# Minibinder substitutions against a Hydrogenophaga helix-turn-helix domain-containing protein

Target sequence: MRVAEAIETDAKTERELRALSKGRRVQARVQQRARLILLAAQGWRNKDIAEEVKLDRRQVALWRRRFIEGGVQALLQDAPRSGRAPSVTAAVEWYVLRATRDEQPAAGTNWSTRSLAAYLGLSATTVRRVWQRHGIAPHLSARPRR

Starting binder: EDFRSARELLNDFLRTFAEFLEEAGDDDDNEEVRQAGDVFHPMFKRFFRALRASRRDGDPEALREARRILRRLKDEQDDFLQ

Predicted structure:
């Protein structure tokens, strides 16, 4: 995404965010998140917000998205909503699935696990595992008889 | 300098992109996410091609190419996540 998602708040929400950003009994990271959202609501870019609140730009984008999805309550949670580390498997799955759905082999036939793997620079085993997890069957020019 | 092995570059590349997917979501209905994929998918192809050439042929330029693609991936993600 090249443009930060817009943040719109009503007066009640803005008061809650200001209270969190300045509250003496509020955890420092919650104060930081509240200030981040207030700056986003004023139209600040993620780059400028990151410098102001001392977070990297990816963390700023994360908290903007969480606020859009779950409001002020989402800011009170300590860990990312997913709770998992980013998975290298997800990146490979995205790579394989995007080509599977959106590209065609040069010969005008359907992908096999081997032809797609060669195209993508992966092993056929990797492509096969991704296809199996997602219920994708190889296309054949003729149906095998059982 | 930057003397990371092909394995370390692969892990960094995949982790970097997985962090993007977690943040941006992989919702096919979001046109901005689909358009970002048009930028990143060719980068993946060039990256894996470079790593395979580095391992198969021992070509030091192939490893340097993989490093350049990783830097570009990080730059493009910063631009998309403004």
């Amino acid at each position: 995404m090249r443009v930060a998602e817009a943040i719109e708040t009503d007066a009640k929400t803005e008061r809650e965010l200001r209270a969190l950003s300045k509250g003496r009994r509020v955890q420092a990271r919650v104060q930081q998140r509240a200030r981040l959202i207030l700056l986003a609501a004023q139209g600040w870019r993620n780059k400028d917000i990151a410098e102001e609140v001392k977070l990297d730009r990816r963390q700023v984008a994360l908290w903007r998205r969480r606020f859009i999805e779950g409001g002020v309550q989402a800011l009170l949670q300590d860990a990312p909503r997913s709770g998992r580390a980013p998975s290298v498997t997800a990146a490979v799955e995205w790579y394989v699935l995007r080509a599977t759905r959106d590209e065609q082999p040069a010969a005008g036939t359907n992908w096999s696990t081997r032809s797609l793997a060669a195209y993508l620079g992966l092993s056929a085993t990797t492509v096969r595992r991704v296809w199996q997890r997602h219920g994708i069957a190889p296309h054949l020019s003729a149906r095998p008889r059982r | 300098e930057d003397f990371r092995s092909a394995r370390e570059l692969l892990n960094d590349f995949l982790r970097t992109f997985a962090e993007f997917l977690e943040e941006a979501g992989d919702d096919d209905d979001n046109e901005e996410v689909r358009q970002a994929g048009d930028v990143f998918h060719p980068m993946f192809k060039r990256f894996f091609r470079a790593l395979r050439a580095s391992r198969r042929d021992g070509d030091p330029e192939a490893l340097r190419e993989a490093r350049r693609i990783l830097r570009r991936l990080k730059d493009e993600q910063d631009d998309f996540l403004q």

All structures and effects on binding described here came from computational prediction, not laboratory testing.

## Arg49 to His

Once Arg49 to His was introduced, the predicted interaction with the target strengthened. Arg49, on binder helix 2, had made no steady contact. Histidine hydrogen-bonded to the backbone of target Tyr119 and Gly121 and lay against Leu120 and Gly121, suggesting that a compact polar ring suited this exposed backbone. Although binder Lys45 lost its salt bridge to target Glu103, this candidate became the template for further substitutions.

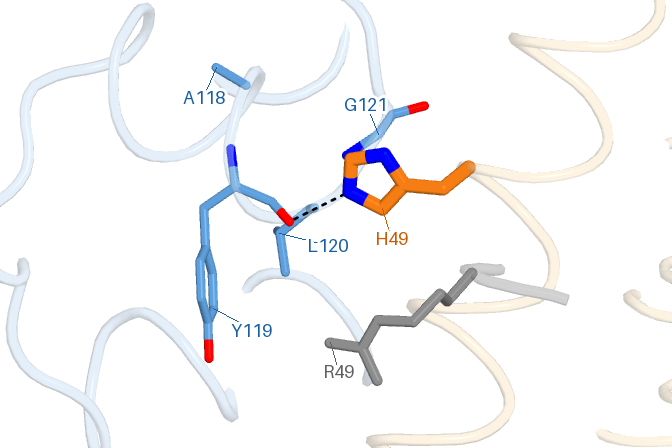
Arg49 to His beside target Ala118 to Gly121, with the old side chain gray, the new one orange and target residues blue. Dashes in these pictures mark polar contacts in a single prediction; the text follows the consensus of the predictions, so the two can differ.

## Phe44 to Trp

Phe44 to Trp was flagged as probably binding more loosely than the template. Either ring, on helix 2, rested against target Ala91, Trp94 and Tyr95, but the larger indole may have fitted poorly. The binder shifted, and its Leu21, His41 and Lys45 lost packing contacts. Phe44 was kept.

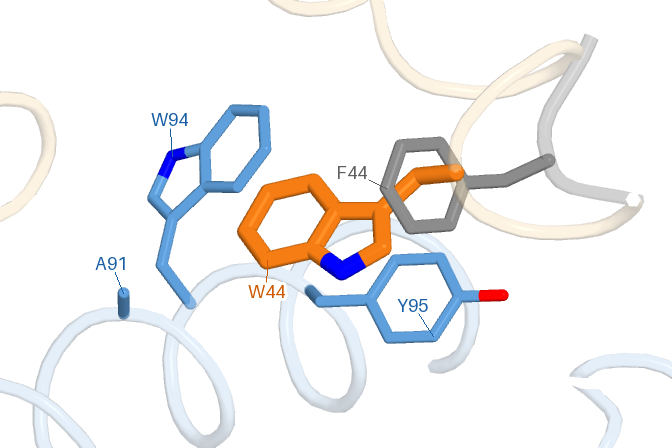
Phe44 to Trp with target Ala91, Trp94 and Tyr95.

## Phe44 to Ile and Phe48 to Gly

Changing Phe44 to Ile and Phe48 to Gly made the predicted hold far looser. These helix 2 rings had covered target Ala91, Trp94, Tyr95, Gly121 and Leu122, and without them the binder could not be placed reliably. Lost hydrophobic surface was a likely cause, though the substitutions' effects could not be separated. Neither was kept.

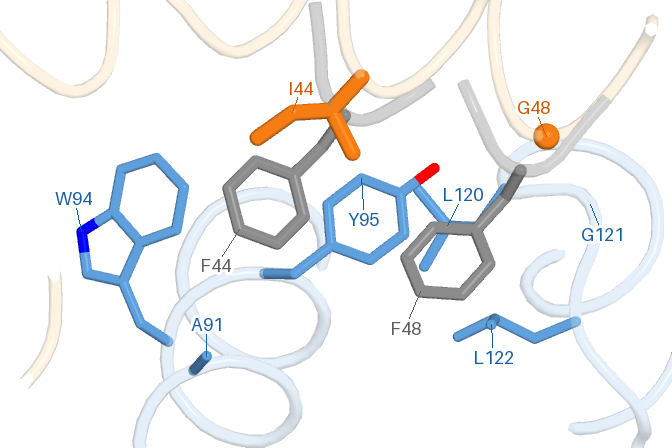
Phe44 to Ile and Phe48 to Gly, overlaid on the earlier pose, with target Trp94, Tyr95 and Leu122.

## Gly25 to Lys and Phe80 to Trp

With Gly25 to Lys and Phe80 to Trp, the binder was predicted to bind about as before. Loop position 25 had no stable contact either way. The pose shifted, and the helix 3 ring at position 80 traded target Met1 for Arg2. The template was unchanged.

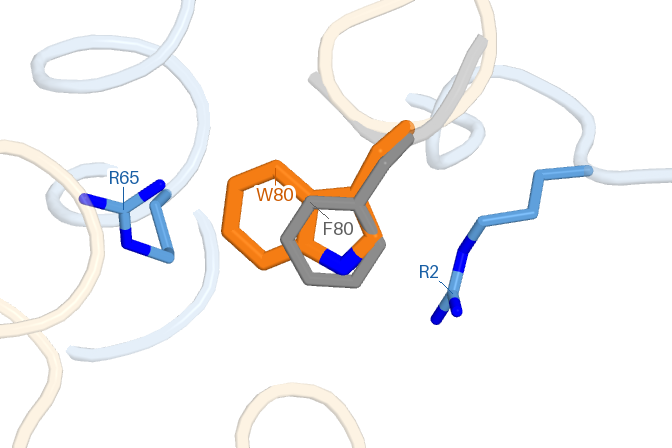
Phe80 to Trp with target Arg2 and Arg65, the old binder overlaid on the new pose.

## Leu81 to Pro

For predicted binding, Leu81 to Pro was detrimental. Neither residue steadily touched the target, but proline may have distorted the end of helix 3. The binder moved, loosening the packing of its Leu21, Phe44 and Lys45 against target Ala90, Ala91 and Tyr95. Leucine stayed.

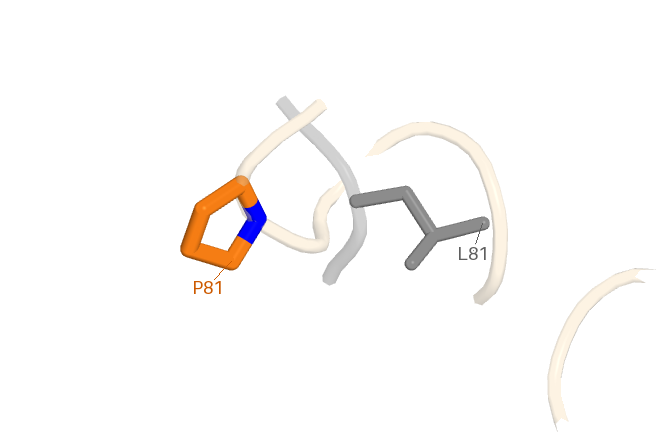
Leu81 to Pro, the old binder overlaid on the new pose, with no target residue close enough to draw.

## His41 to Phe

Introducing His41 to Phe strengthened the modelled interaction. On helix 2, histidine had touched target Trp94, Tyr95 and Arg98 and hydrogen-bonded to the Tyr95 backbone. Phenylalanine gave up that bond and nestled among Tyr95, Arg98, Ala99, Glu103 and Leu120. A broad nonpolar ring apparently mattered more here than the hydrogen bond. Phe41 joined His49 in the template.

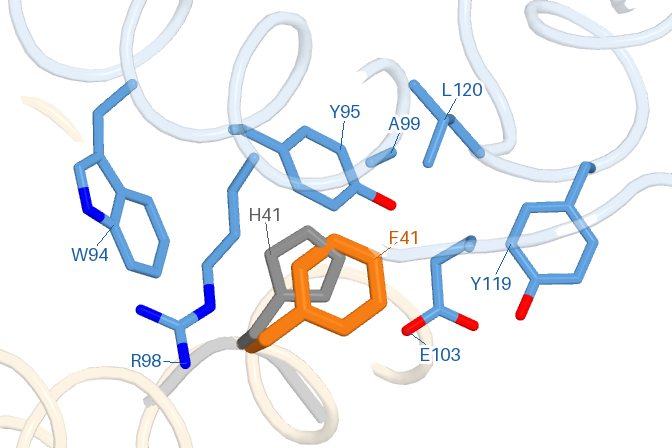
His41 to Phe with target Tyr95, Arg98, Ala99 and Leu120, the old binder overlaid on the new pose.

## Phe17 to Arg

Phe17 to Arg was flagged as probably far looser than the template. The helix 1 ring had sat against target Ala91 and Trp94, whereas arginine only grazed Trp94. The binder shifted, its Leu14 leaving target Val92 and its Phe44 leaving Ala91. A charge probably suited this nonpolar patch poorly, and the candidate was dropped.

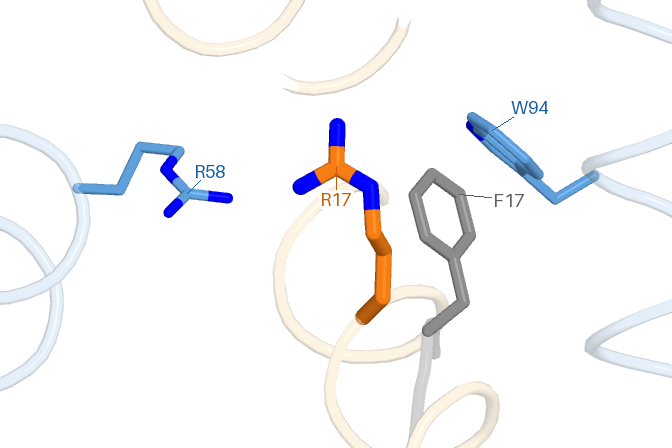
Phe17 to Arg with target Arg58 and Trp94, the old binder overlaid on the new pose.

## Arg34 to Gln

Changing Arg34 to Gln left the predicted hold neither tighter nor looser. Both helix 2 residues merely brushed target Arg98, which may explain why removing a like charge mattered little. The template kept arginine.

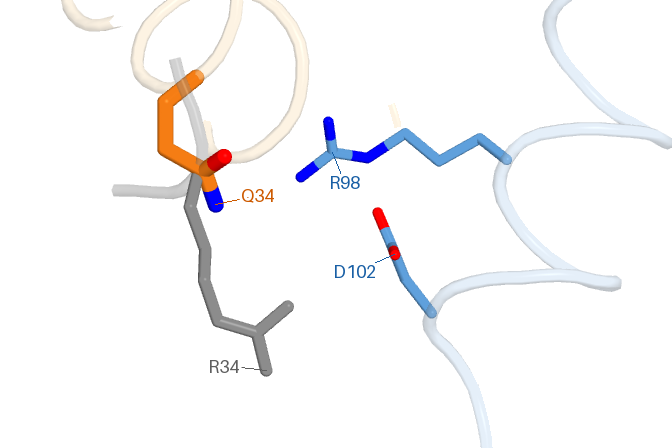
Arg34 to Gln with target Arg98 and Asp102.

## Glu23 to Ala and Gly37 to Ser

With Glu23 to Ala and Gly37 to Ser, the binder was expected to bind more tightly. On helix 1, Glu23 had formed a salt bridge with target Arg65, while alanine tucked against Arg57 and Arg58. On helix 2, Gly37 had hardly reached target Trp94 and Arg98, while serine hydrogen-bonded to Arg98.

In the shifted pose, binder Glu22 took over the bridge to Arg65, and binder Glu32 and the Phe80 backbone engaged Arg57. Neither substitution could be credited alone, and both entered the template.

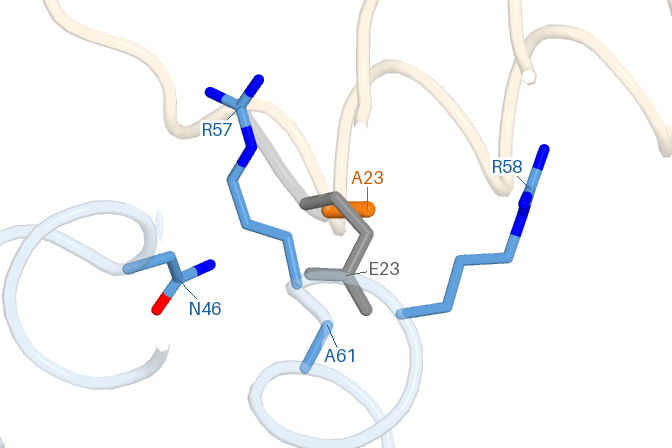
Glu23 to Ala with target Asn46, Arg57, Arg58 and Ala61, the old binder overlaid on the new pose.

## Leu21 to Ile

As far as predicted binding went, Leu21 to Ile was detrimental. Isoleucine kept this helix 1 position's contacts with target Ala90 and Trp94 and added Ala91. However, the binder moved, its Ala23 leaving target Arg57 and Arg58 and its Glu32 losing the bridge to Arg57. Branching nearer the backbone may have altered how the helix sat. Leucine was retained.

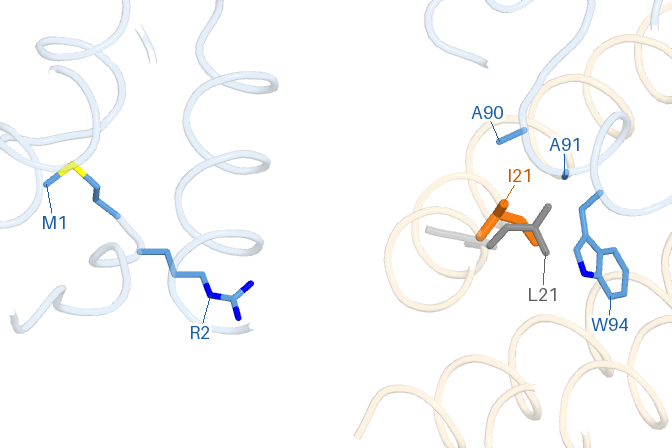
Leu21 to Ile with target Ala90, Ala91 and Trp94.

## Asp29 to Arg

Once Asp29 to Arg was introduced, the computed interaction weakened. This loop position had no steady target contact before or after, so any effect seemed indirect, perhaps repulsion from the arginine-rich target. In the new pose binder Glu19 paired with target Arg58, but binder Glu22 and Ala23 lost Arg65 and Arg57, respectively. The template stood.

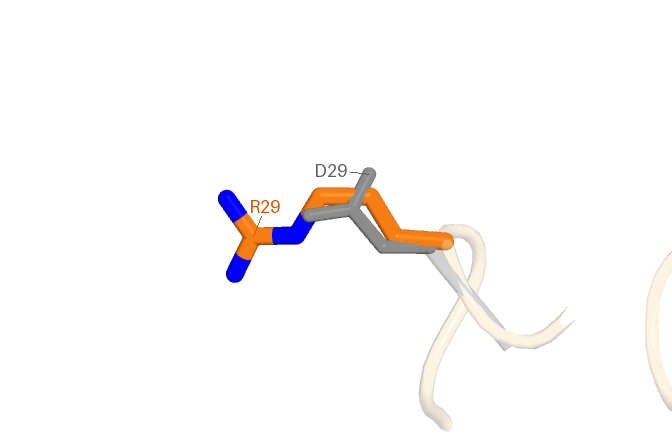
Asp29 to Arg, the old binder overlaid on the new pose, with no target residue within drawing range.

## Phe48 to Asn

Phe48 to Asn was flagged as probably much looser than the template. The helix 2 ring had spanned target Tyr95, Gly121 and Leu122. Asparagine hydrogen-bonded to Tyr95 and still touched Gly121, but lost Leu122. As with the earlier candidate carrying Gly48, the result suggested a need for hydrophobic bulk. Phe48 remained.

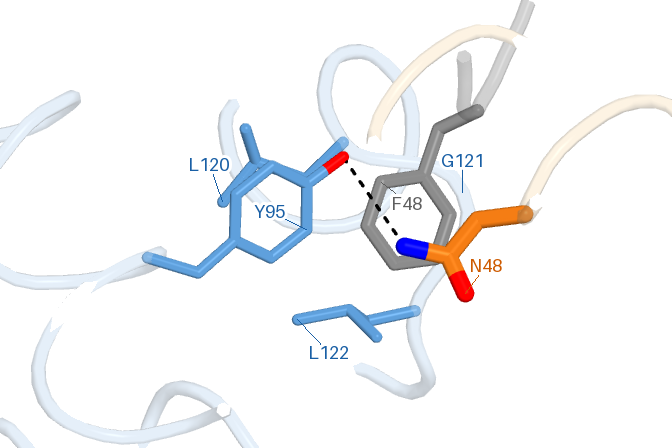
Phe48 to Asn with target Tyr95, Leu120, Gly121 and Leu122.

## Phe40 to Thr

Changing Phe40 to Thr left the predicted hold far looser. The helix 2 ring had only skimmed target Trp94, and threonine made no lasting contact, too small a difference to explain the result. Phe40 may have braced the binder's core, since the pose shifted and binder Leu14, Glu22 and Ala23 lost contacts. The substitution was discarded.

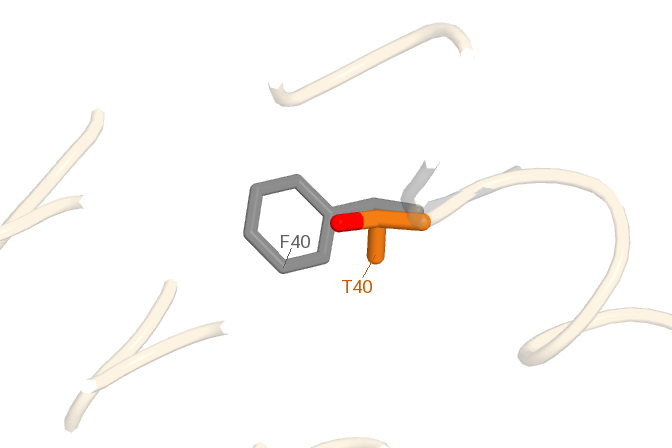
Phe40 to Thr, the old binder overlaid on the new pose, with no target residue near enough to show.

## Asp28 to Lys

With Asp28 to Lys, the binder was modelled as binding much as before. This loop position lost only a glancing contact with target Met1 and, unlike its neighbor Asp29, tolerated charge reversal. The template kept aspartate.

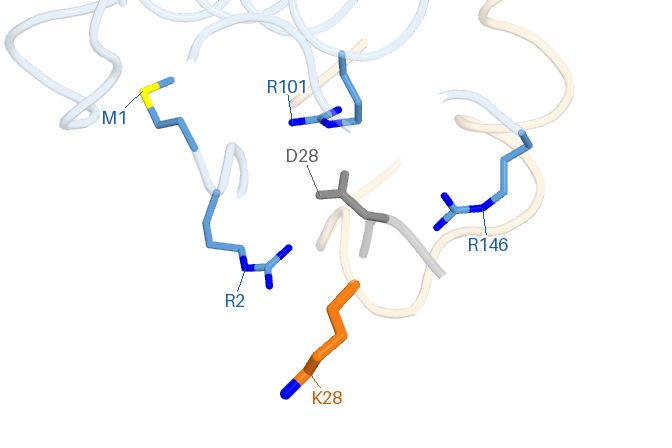
Asp28 to Lys with target Met1, Arg2, Arg101 and Arg146.

## Phe80 to Asp

For predicted binding, Phe80 to Asp was strongly detrimental. The backbone hydrogen bond from this helix 3 position to target Arg57 disappeared, and binder Glu19, Ala23 and Lys45 also lost contacts. Because tryptophan had been tolerated in an earlier candidate, an aromatic ring may have helped hold the helix in place. Phenylalanine was kept.

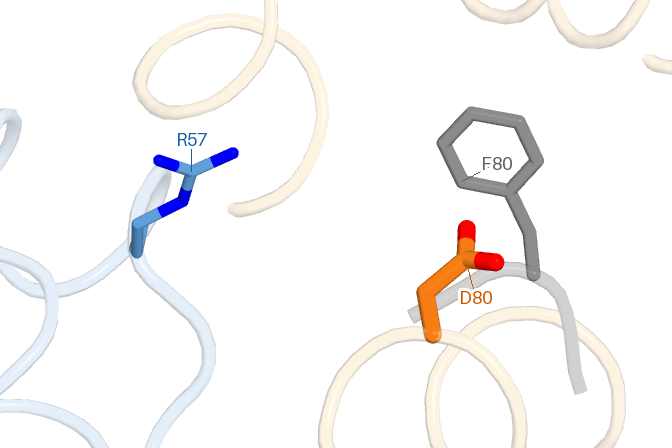
Phe80 to Asp with target Arg57.

## Phe41 to Leu

Introducing Phe41 to Leu weakened the predicted interaction. Leucine on helix 2 kept target Tyr95, Arg98 and Ala99 and gained Trp94, but no longer reached Glu103 or Leu120. Binder Asp38 also lost its salt bridge to target Arg98. Phenylalanine apparently filled this site better than either leucine or histidine, and it stayed.

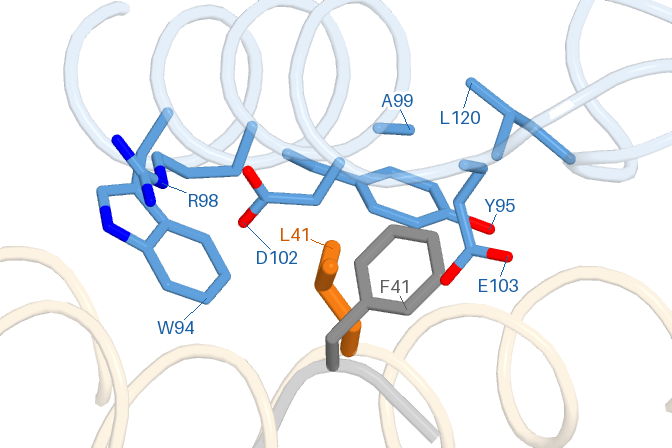
Phe41 to Leu with target Trp94, Tyr95, Arg98, Glu103 and Leu120.

## Final design

The best design carried Arg49 to His, His41 to Phe, Glu23 to Ala and Gly37 to Ser. It was predicted to bind far better than the starting binder, with a confidently modelled interface.

Final binder: EDFRSARELLNDFLRTFAEFLEAAGDDDDNEEVRQASDVFFPMFKRFFHALRASRRDGDPEALREARRILRRLKDEQDDFLQ

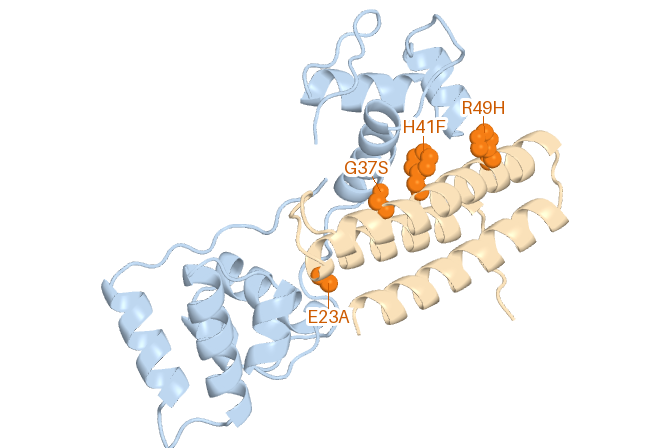
The final complex, with the target pale blue, the binder pale orange and side chains differing from the start as orange spheres.

## What the predictions favored

The predictions favored a hydrophobic binder face built from Leu14, Phe17, Leu21, Phe41, Phe44 and Phe48, covering the target helix from Val88 to Ala99 and the stretch from Leu120 to Leu122. Shape mattered, as Ile21, Leu41 and Trp44 each fared worse despite being hydrophobic.

Around that face, they favored binder His49 against the backbone of target Tyr119 and Gly121, and the small residues Ala23 and Ser37 as a pair. Acidic binder residues Glu22, Glu32, Asp38 and Asp78 met target Arg65, Arg57, Arg98 and Arg58, respectively.

The predictions argued against charged or small polar replacements for binder Phe17, Phe40, Phe48 and Phe80, even where the ring made little direct contact. They also disfavored proline at binder position 81 and arginine at 29, whereas Lys28 and Gln34 made little difference.